# Reading an antibody interface on an SH3 domain-containing protein

A tyrosine on a beta strand, offering both an aromatic ring and a hydroxyl group, is the most distinctive residue of this site. The target is an SH3 domain-containing protein, possibly just one domain of it, and the binder is an antibody Fv. All structures and binding effects here come from computation rather than measurement.

Target: MRDGYVARWQDREYDASPDGEQVRIYQPDPGDGFTEVRTGRYVRVVPVAEVDEVAYVRTTCSWKGEPFIVLAEHDGWLRVEYTGGRAPIAESLGLEPFDFGVYQGWAPANEVRDLREQRA

Starting design: VH: QVQLVQSGAEVKKPGSSVKVSCKASGYTFGKFVISWVRQAPGQGLEYLGYINIPFDETNYNEKFKGRVTITADKSTSTAYMELSSLRSEDTAVYYCARGELESLSIGAPDVWGQGTMVTVSS VL: DVVMTQSPLSLPVTLGQPASISCRSSQSLLDDDGTNLLNWFQQRPGQSPRRLIYKASNRSSGVPDRFSGSGSGTDFTLKISRVEAEDVGVYYCMQNLKFPHTFGQGTKLEIK

Structure prediction before any mutation:
Amino acid sequence: MRDGYVARWQDREYDASPDGEQVRIYQPDPGDGFTEVRTGRYVRVVPVAEVDEVAYVRTTCSWKGEPFIVLAEHDGWLRVEYTGGRAPIAESLGLEPFDFGVYQGWAPANEVRDLREQRA
Amino acid sequence: QVQLVQSGAEVKKPGSSVKVSCKASGYTFGKFVISWVRQAPGQGLEYLGYINIPFDETNYNEKFKGRVTITADKSTSTAYMELSSLRSEDTAVYYCARGELESLSIGAPDVWGQGTMVTVSS
Amino acid sequence: DVVMTQSPLSLPVTLGQPASISCRSSQSLLDDDGTNLLNWFQQRPGQSPRRLIYKASNRSSGVPDRFSGSGSGTDFTLKISRVEAEDVGVYYCMQNLKFPHTFGQGTKLEIK
């Protein structure tokens, strides 16, 4: 499950950090033009003009007929944030108010459906 | 050269509205966040809200609920902030600022516009 | 809202000497990943804010290495190892863990 920027460069997709007119792309292995930033993490700075796509990826699911963003996974449980916009429904599901209009909770992974990446 | 250029200073009467524009250049506007922050004369900084442009989501400081509207136009790379029902205490410099998306919120602003002075007086 | 308290509020410093600014939050700024969501901004007279430090200790691009950030949880420090004339201005800490994101009151740095 992913949550972060990605970039497509030369027909490969990389974890990415946008940086003005450039994009930092990351990979786990050495490569031409990549510089080691720590063991198992290599970075290359490429012009945004060479990048075919920069997007943000987040993971979404459905639980008890309602829409959620998946924030984390732990031991068969998903930490989720409600995106349905209806506070009485969030309260009926036993979700925790995290902030005004923001509800989070734990959903069993075996009860969620339509687990997918949302890209924008 | 990442740049945010804001519309010019405004003098407004109480009860009216103001709409400040923020034109972005030097980066892919539709992949970032635009935040709005104000600073009253001689005072500190106060967050009004932001727009998560990739997912078309807004979040407003409850203090300004019902008076602030933040929008973005991807075709012109321009964000807007409209503040209604103006009062004298709304006199401030209004800044737009770019930030990155993060999983639960938004990153701290890394590029700021030059600011737009809004003066509210009778 | 998370309350951010800076000290001192006024900081006169002799050129070439170190400066230190403290920021305290009303609650921990650690996120679930163990990252401190505390940031430092500089506002020179008549200018927009400029981000100096993000995530407690990371310098933004173009920021001189005489600026450093440290701290964790609720207590954070910005240090300037040798103050230069161009460092005059107001410094703000800001938390971005909980919306609305909130700033400290500011610390005005002046040359003696």

Binder residues are marked HC (heavy chain) or LC (light chain). Numbering runs sequentially along each chain, without an antibody numbering scheme. Each trial modifies the current lead, initially the starting design.

## Trial 1: HC 54

Q: Is changing HC proline 54 to leucine, in CDR-H2, a downgrade?

A: Yes, a predicted downgrade. Leucine may loosen a loop that proline restrains, but neither design has a reliable pose, so contacts cannot explain the result.

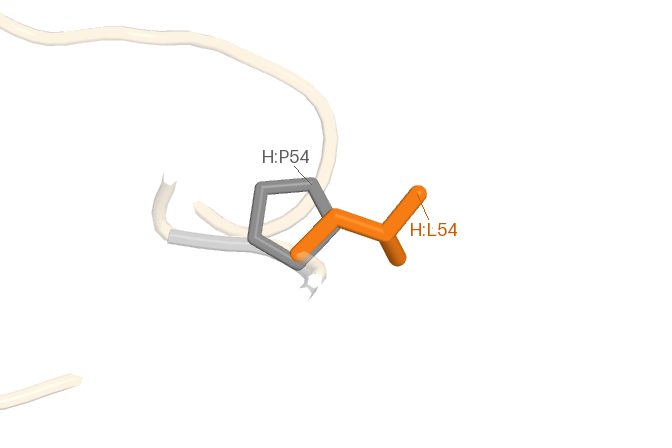
HC proline 54 to leucine, with the old binder overlaid on the new pose, the old side chain gray and the new orange; target residues, otherwise blue, are too distant to draw. The close-ups each come from a single predicted structure, whose polar contacts are dashed; the text follows the consensus of the predictions, so the two can differ.

## Trial 2: HC 55

Q: Would changing HC phenylalanine 55 to leucine, in CDR-H2, hurt the binder's grip?

A: Yes, binding is predicted to weaken. Leucine is hydrophobic too, so the ring's size or shape may matter, though both poses are uncertain.

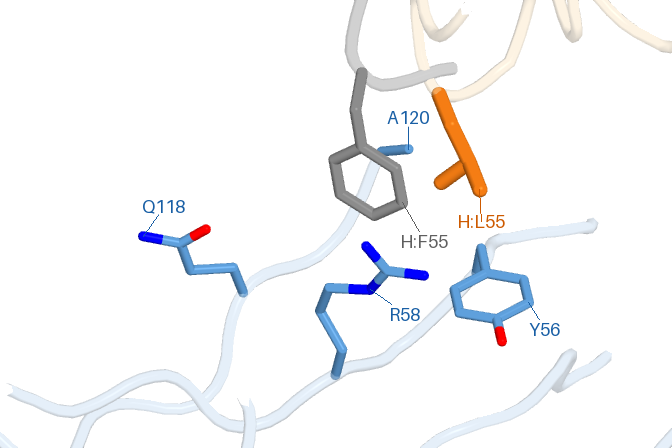
HC phenylalanine 55 to leucine, with target Tyr56, Arg58, Gln118 and Ala120.

## Trial 3: HC 32

Q: Does a variant changing HC phenylalanine 32 to leucine, in CDR-H1, outperform the current lead?

A: No, it is predicted to underperform. Without a dependable pose, it is unclear whether the lost ring serves the interface or the loop's own structure.

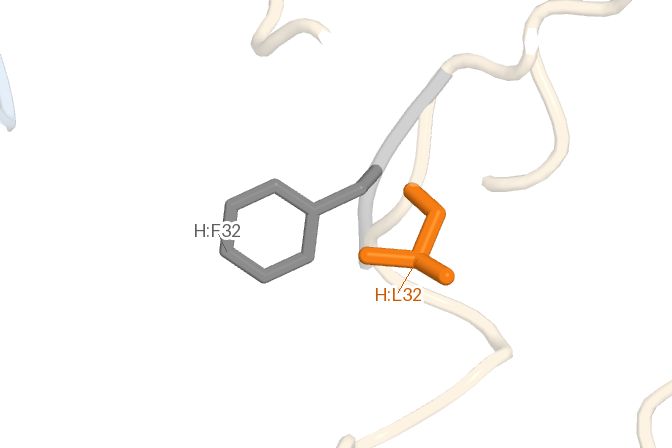
HC phenylalanine 32 to leucine, with the old binder overlaid on the new pose and no target residue in range.

## Trial 4: HC 31

Q: Should changing HC lysine 31 to tyrosine, in CDR-H1, count as a step down?

A: Yes, a computed step down. A flexible, positive side chain becomes a bulky, neutral ring, but the docking is too uncertain to say why that hurts.

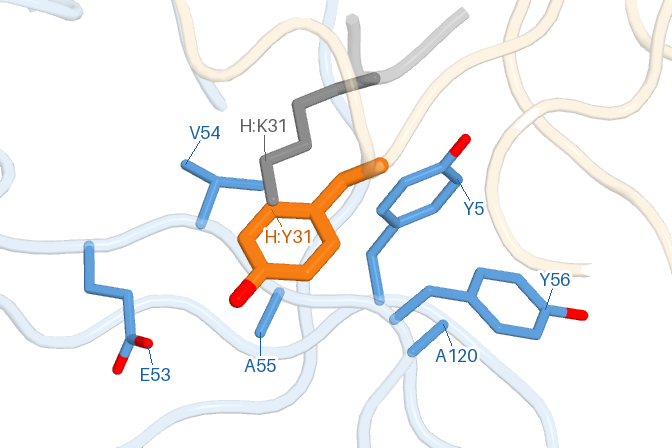
HC lysine 31 to tyrosine, with target Tyr5, Val54, Tyr56 and Ala120 among the residues drawn.

## Trial 5: HC 55

Q: Would changing HC phenylalanine 55 to aspartate weaken binding?

A: Yes, weaker binding is expected, and the starting design remains the current lead. The pose is still unresolved, but with both leucine and the small, charged aspartate falling short, this position seems to prefer its aromatic ring.

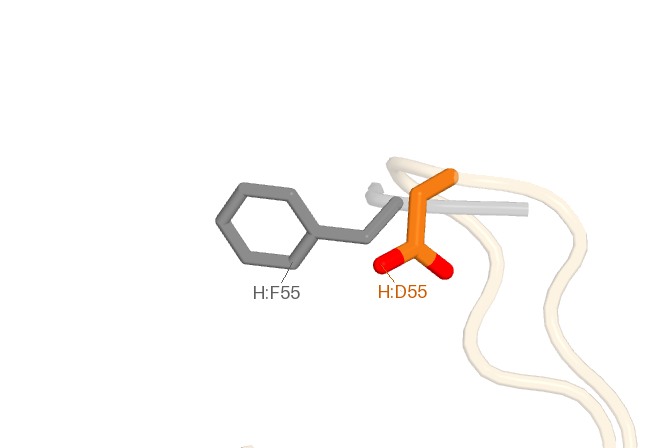
HC phenylalanine 55 to aspartate, with the old binder overlaid on the new pose and no target residue near enough to show.

## Trial 6: HC 104

Q: Is it correct that changing HC leucine 104 to glycine, in CDR-H3, improves on the current lead?

A: Correct; the predicted gain is large, and this becomes the current lead. The binder now has a credible pose, in which HC Gly104 only grazes target Asp3, Leu71 and Glu81. Since glycine offers so little contact, it probably helps by removing obstructive bulk or permitting a backbone turn that leucine resists.

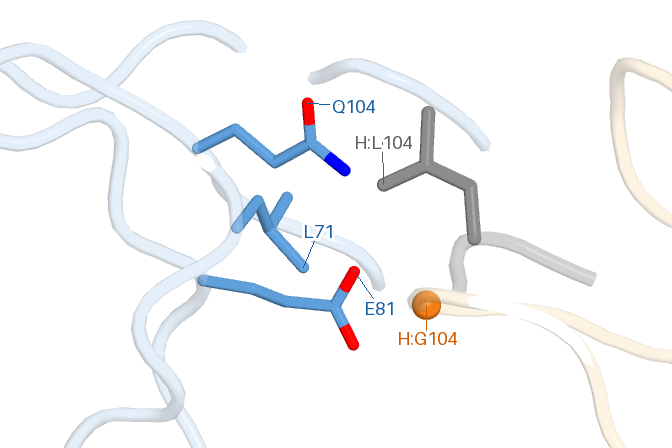
HC leucine 104 to glycine, with target Leu71, Glu81 and Gln104.

## Trial 7: HC 52 and HC 55

Q: Is changing HC asparagine 52 to aspartate and HC phenylalanine 55 to leucine, both in CDR-H2, a downgrade?

A: Yes, a large predicted downgrade. In the current lead, HC Asn52 brushes target Arg58, while HC Phe55 rests against target Tyr56, Arg58, Gln118 and Ala120. The variant has no trustworthy pose. Losing that broad aromatic contact is a plausible cause, consistent with trial 2, but the aspartate may contribute.

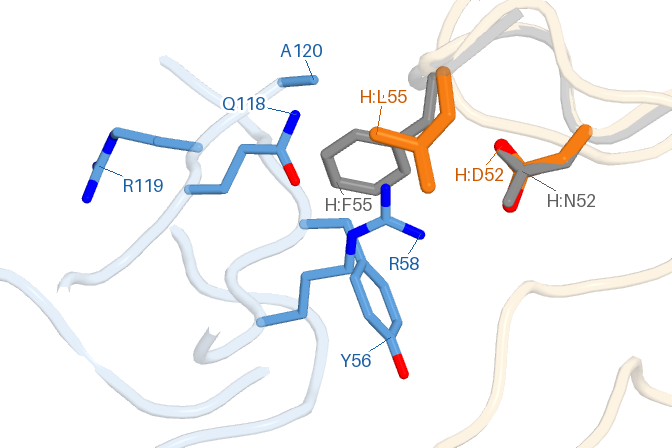
HC asparagine 52 to aspartate and HC phenylalanine 55 to leucine, overlaid on the earlier pose, with target Tyr56, Arg58, Gln118, Arg119 and Ala120.

## Trial 8: HC 102

Q: Would changing HC glutamate 102 to glycine, in CDR-H3, loosen the binder's hold?

A: Yes, predicted binding falls sharply. HC Glu102 lightly touches target Asp3 and Tyr56; glycine keeps only the latter touch. Elsewhere, HC Val2 gains packing and a backbone hydrogen bond with target Glu21, and HC Lys31 trades its hydrogen bond to the target Val54 backbone for packing against target Ala120. These shifts do not readily explain so large a loss. Perhaps another glycine leaves CDR-H3 too flexible.

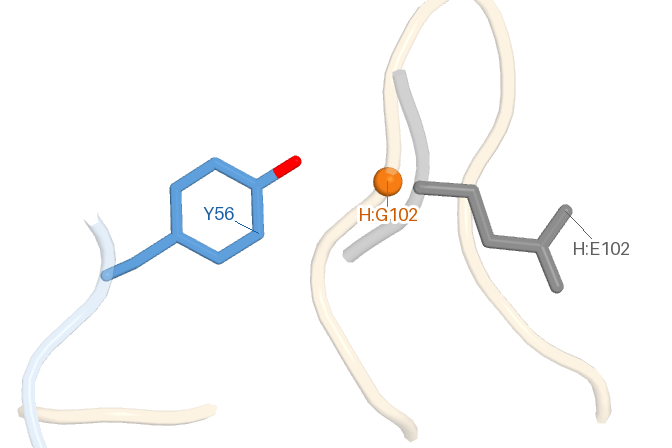
HC glutamate 102 to glycine, with target Tyr56.

## Trial 9: HC 103 and LC 99

Q: Does a variant changing HC serine 103 to lysine, in CDR-H3, and LC phenylalanine 99 to arginine, in CDR-L3, outperform the current lead?

A: Yes, it is predicted to bind better, and both changes carry forward. HC Lys103 keeps serine's backbone hydrogen bond to target Tyr56, adding packing against target Asp3 and Leu71 and a hydrogen bond to that leucine's backbone. LC Arg99 keeps phenylalanine's backbone hydrogen bond to target Asp99, adding salt bridges with target Glu81 and Asp99 and packing against target Asp99 and Val102. Long, positive side chains appear to suit this acidic region, though neither change can be credited alone.

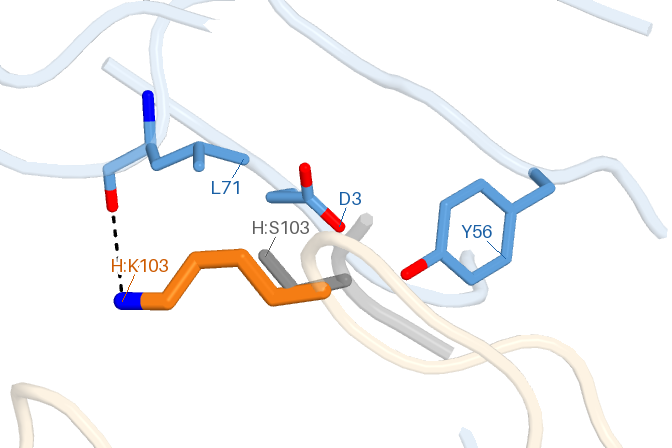
HC serine 103 to lysine, with target Asp3, Tyr56 and Leu71.

## Trial 10: HC 103 and LC 98

Q: Should changing HC lysine 103 to serine, along with LC lysine 98 to glutamine in CDR-L3, be considered a downgrade?

A: Yes, a modelled downgrade. HC Ser103 retains the hydrogen bonds and the contact with target Asp3, but no longer packs against target Leu71. LC Gln98 still lies against target Phe98, but loses lysine's hydrogen bond to that residue's backbone and its contact with target Asp99. Each change removes a positive charge near an acidic residue, so either could be responsible.

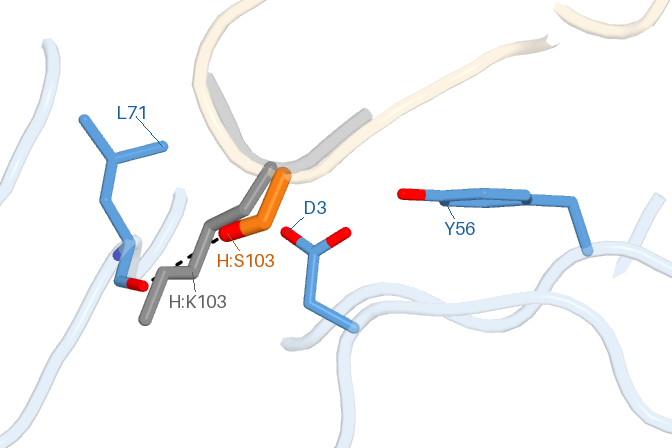
HC lysine 103 to serine, with target Asp3, Tyr56 and Leu71.

## Trial 11: HC 101

Q: Would changing HC leucine 101 to proline, in CDR-H3, hurt the binder's grip?

A: Yes, it is expected to weaken binding. HC Leu101 nestles against target Tyr5 and Tyr56 and makes a backbone hydrogen bond to the former. Proline keeps only the target Tyr56 contact. HC Lys31 also loses its packing against target Val54, as does HC Phe32 against target Pro18. Proline, rigid and lacking an amide hydrogen, may distort the loop and disturb neighboring CDR-H1.

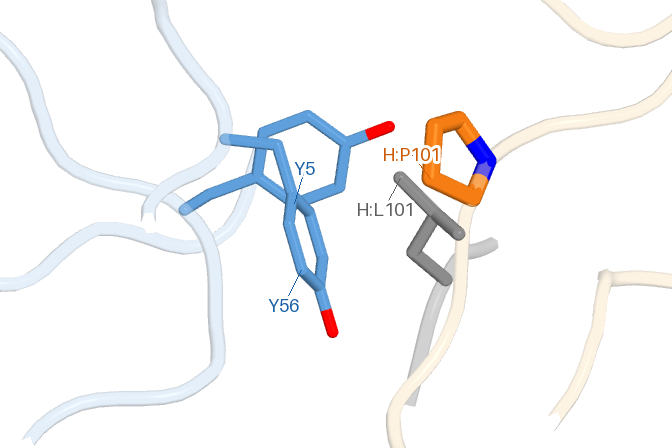
HC leucine 101 to proline, with target Tyr5 and Tyr56.

## Trial 12: HC 103 and LC 98

Q: Is it correct that changing HC lysine 103 to arginine and LC lysine 98 to tyrosine beats the current lead?

A: Incorrect; predicted performance is on par, so the current lead stays. HC Arg103 reproduces lysine's contacts with target Asp3, Tyr56 and Leu71. LC Tyr98, like glutamine, keeps only the packing against target Phe98. This hints that the serine drives the loss in trial 10, although paired changes can mask each other.

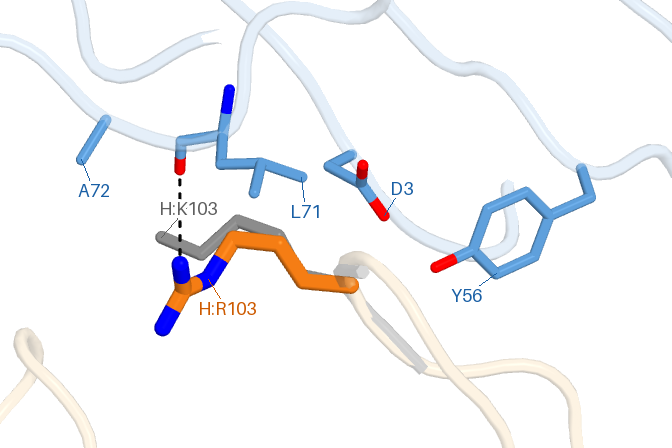
HC lysine 103 to arginine, with target Asp3, Tyr56, Leu71 and Ala72.

## Trial 13: HC 31 and HC 57

Q: Is changing HC lysine 31 to asparagine, together with HC glutamate 57 to glutamine in CDR-H2, a step down?

A: Yes, a steep predicted drop. In the current lead, HC Lys31 hydrogen-bonds through its backbone to target Tyr5, bonds to the target Val54 backbone, and lies along target Val54 and Ala120. HC Glu57 forms a salt bridge with target Arg58. The variant cannot be placed reliably. Asparagine lacks lysine's reach and charge, and glutamine cannot form a salt bridge; either or both may explain the drop.

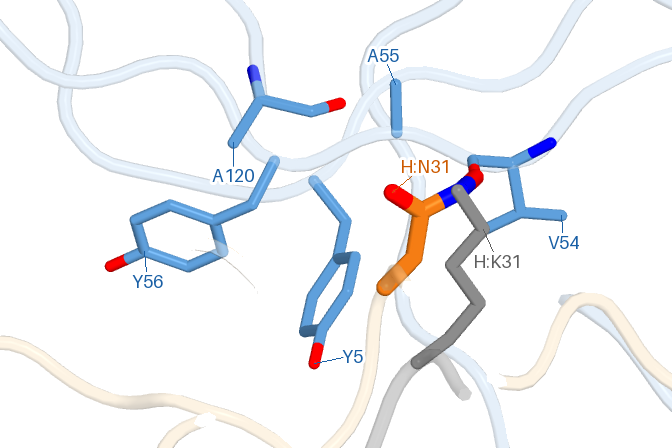
HC lysine 31 to asparagine, with target Tyr5, Val54, Ala55, Tyr56 and Ala120.

## Trial 14: HC 28

Q: Would changing HC threonine 28 to leucine, in CDR-H1, weaken binding?

A: No, predicted binding improves, and this becomes the current lead. HC Thr28 makes no consistent target contact, whereas leucine reaches target Val48, in a helix, and Val54, in a strand. Covering this hydrophobic patch probably supplies the gain.

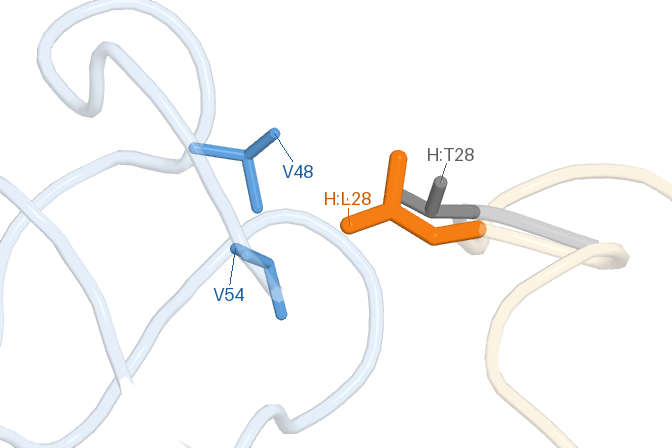
HC threonine 28 to leucine, with target Val48 and Val54.

## Trial 15: HC 101 and HC 104

Q: Does a variant changing HC leucine 101 to tyrosine and HC glycine 104 to valine outperform the current lead?

A: No, it is predicted to underperform. HC Tyr101 still packs against target Tyr56, gaining a backbone hydrogen bond to it and a hydrogen bond to target Arg58, but loses leucine's hold on target Tyr5. HC Val104 gives up glycine's light touches and makes no lasting contact. The cost may come from leaving target Tyr5, from restoring bulk at HC 104, or both.

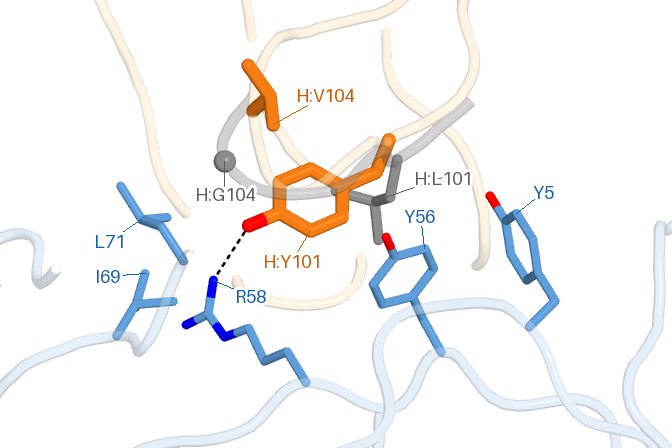
HC leucine 101 to tyrosine and HC glycine 104 to valine, with target Tyr5, Tyr56, Arg58, Ile69 and Leu71.

## What this target wants

The best design combines HC threonine 28 to leucine, HC serine 103 to lysine, HC leucine 104 to glycine and LC phenylalanine 99 to arginine. It is predicted to bind far better than the start, with a confidently modelled interface.

Final design: VH: QVQLVQSGAEVKKPGSSVKVSCKASGYLFGKFVISWVRQAPGQGLEYLGYINIPFDETNYNEKFKGRVTITADKSTSTAYMELSSLRSEDTAVYYCARGELEKGSIGAPDVWGQGTMVTVSS VL: DVVMTQSPLSLPVTLGQPASISCRSSQSLLDDDGTNLLNWFQQRPGQSPRRLIYKASNRSSGVPDRFSGSGSGTDFTLKISRVEAEDVGVYYCMQNLKRPHTFGQGTKLEIK

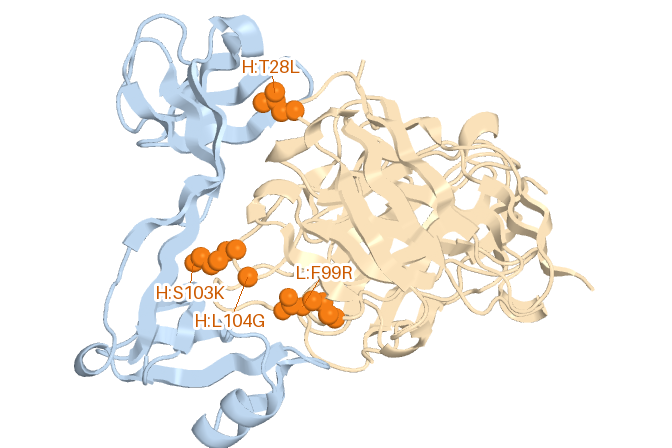
The final complex, with the target pale blue, the binder pale orange and the side chains that differ from the start as orange spheres.

The predictions favor hydrophobic packing around target Tyr56, from an aromatic ring at HC 55 and a leucine at HC 101 that also engages target Tyr5. In CDR-H1, they favor leucine at HC 28 against the target's valines, lysine at HC 31 along target Val54, and phenylalanine at HC 32 against target Pro18.

They also favor complementary charges, though this evidence comes from paired changes: lysine or arginine at HC 103 near target Asp3, arginine at LC 99 for target Glu81 and Asp99, and glutamate at HC 57 for target Arg58.

In CDR-H3, they favor glycine at HC 104 and argue against bulk there, proline at HC 101 or glycine in place of HC Glu102. Even a residue with little direct contact can strongly affect predicted binding, perhaps by shaping the loop.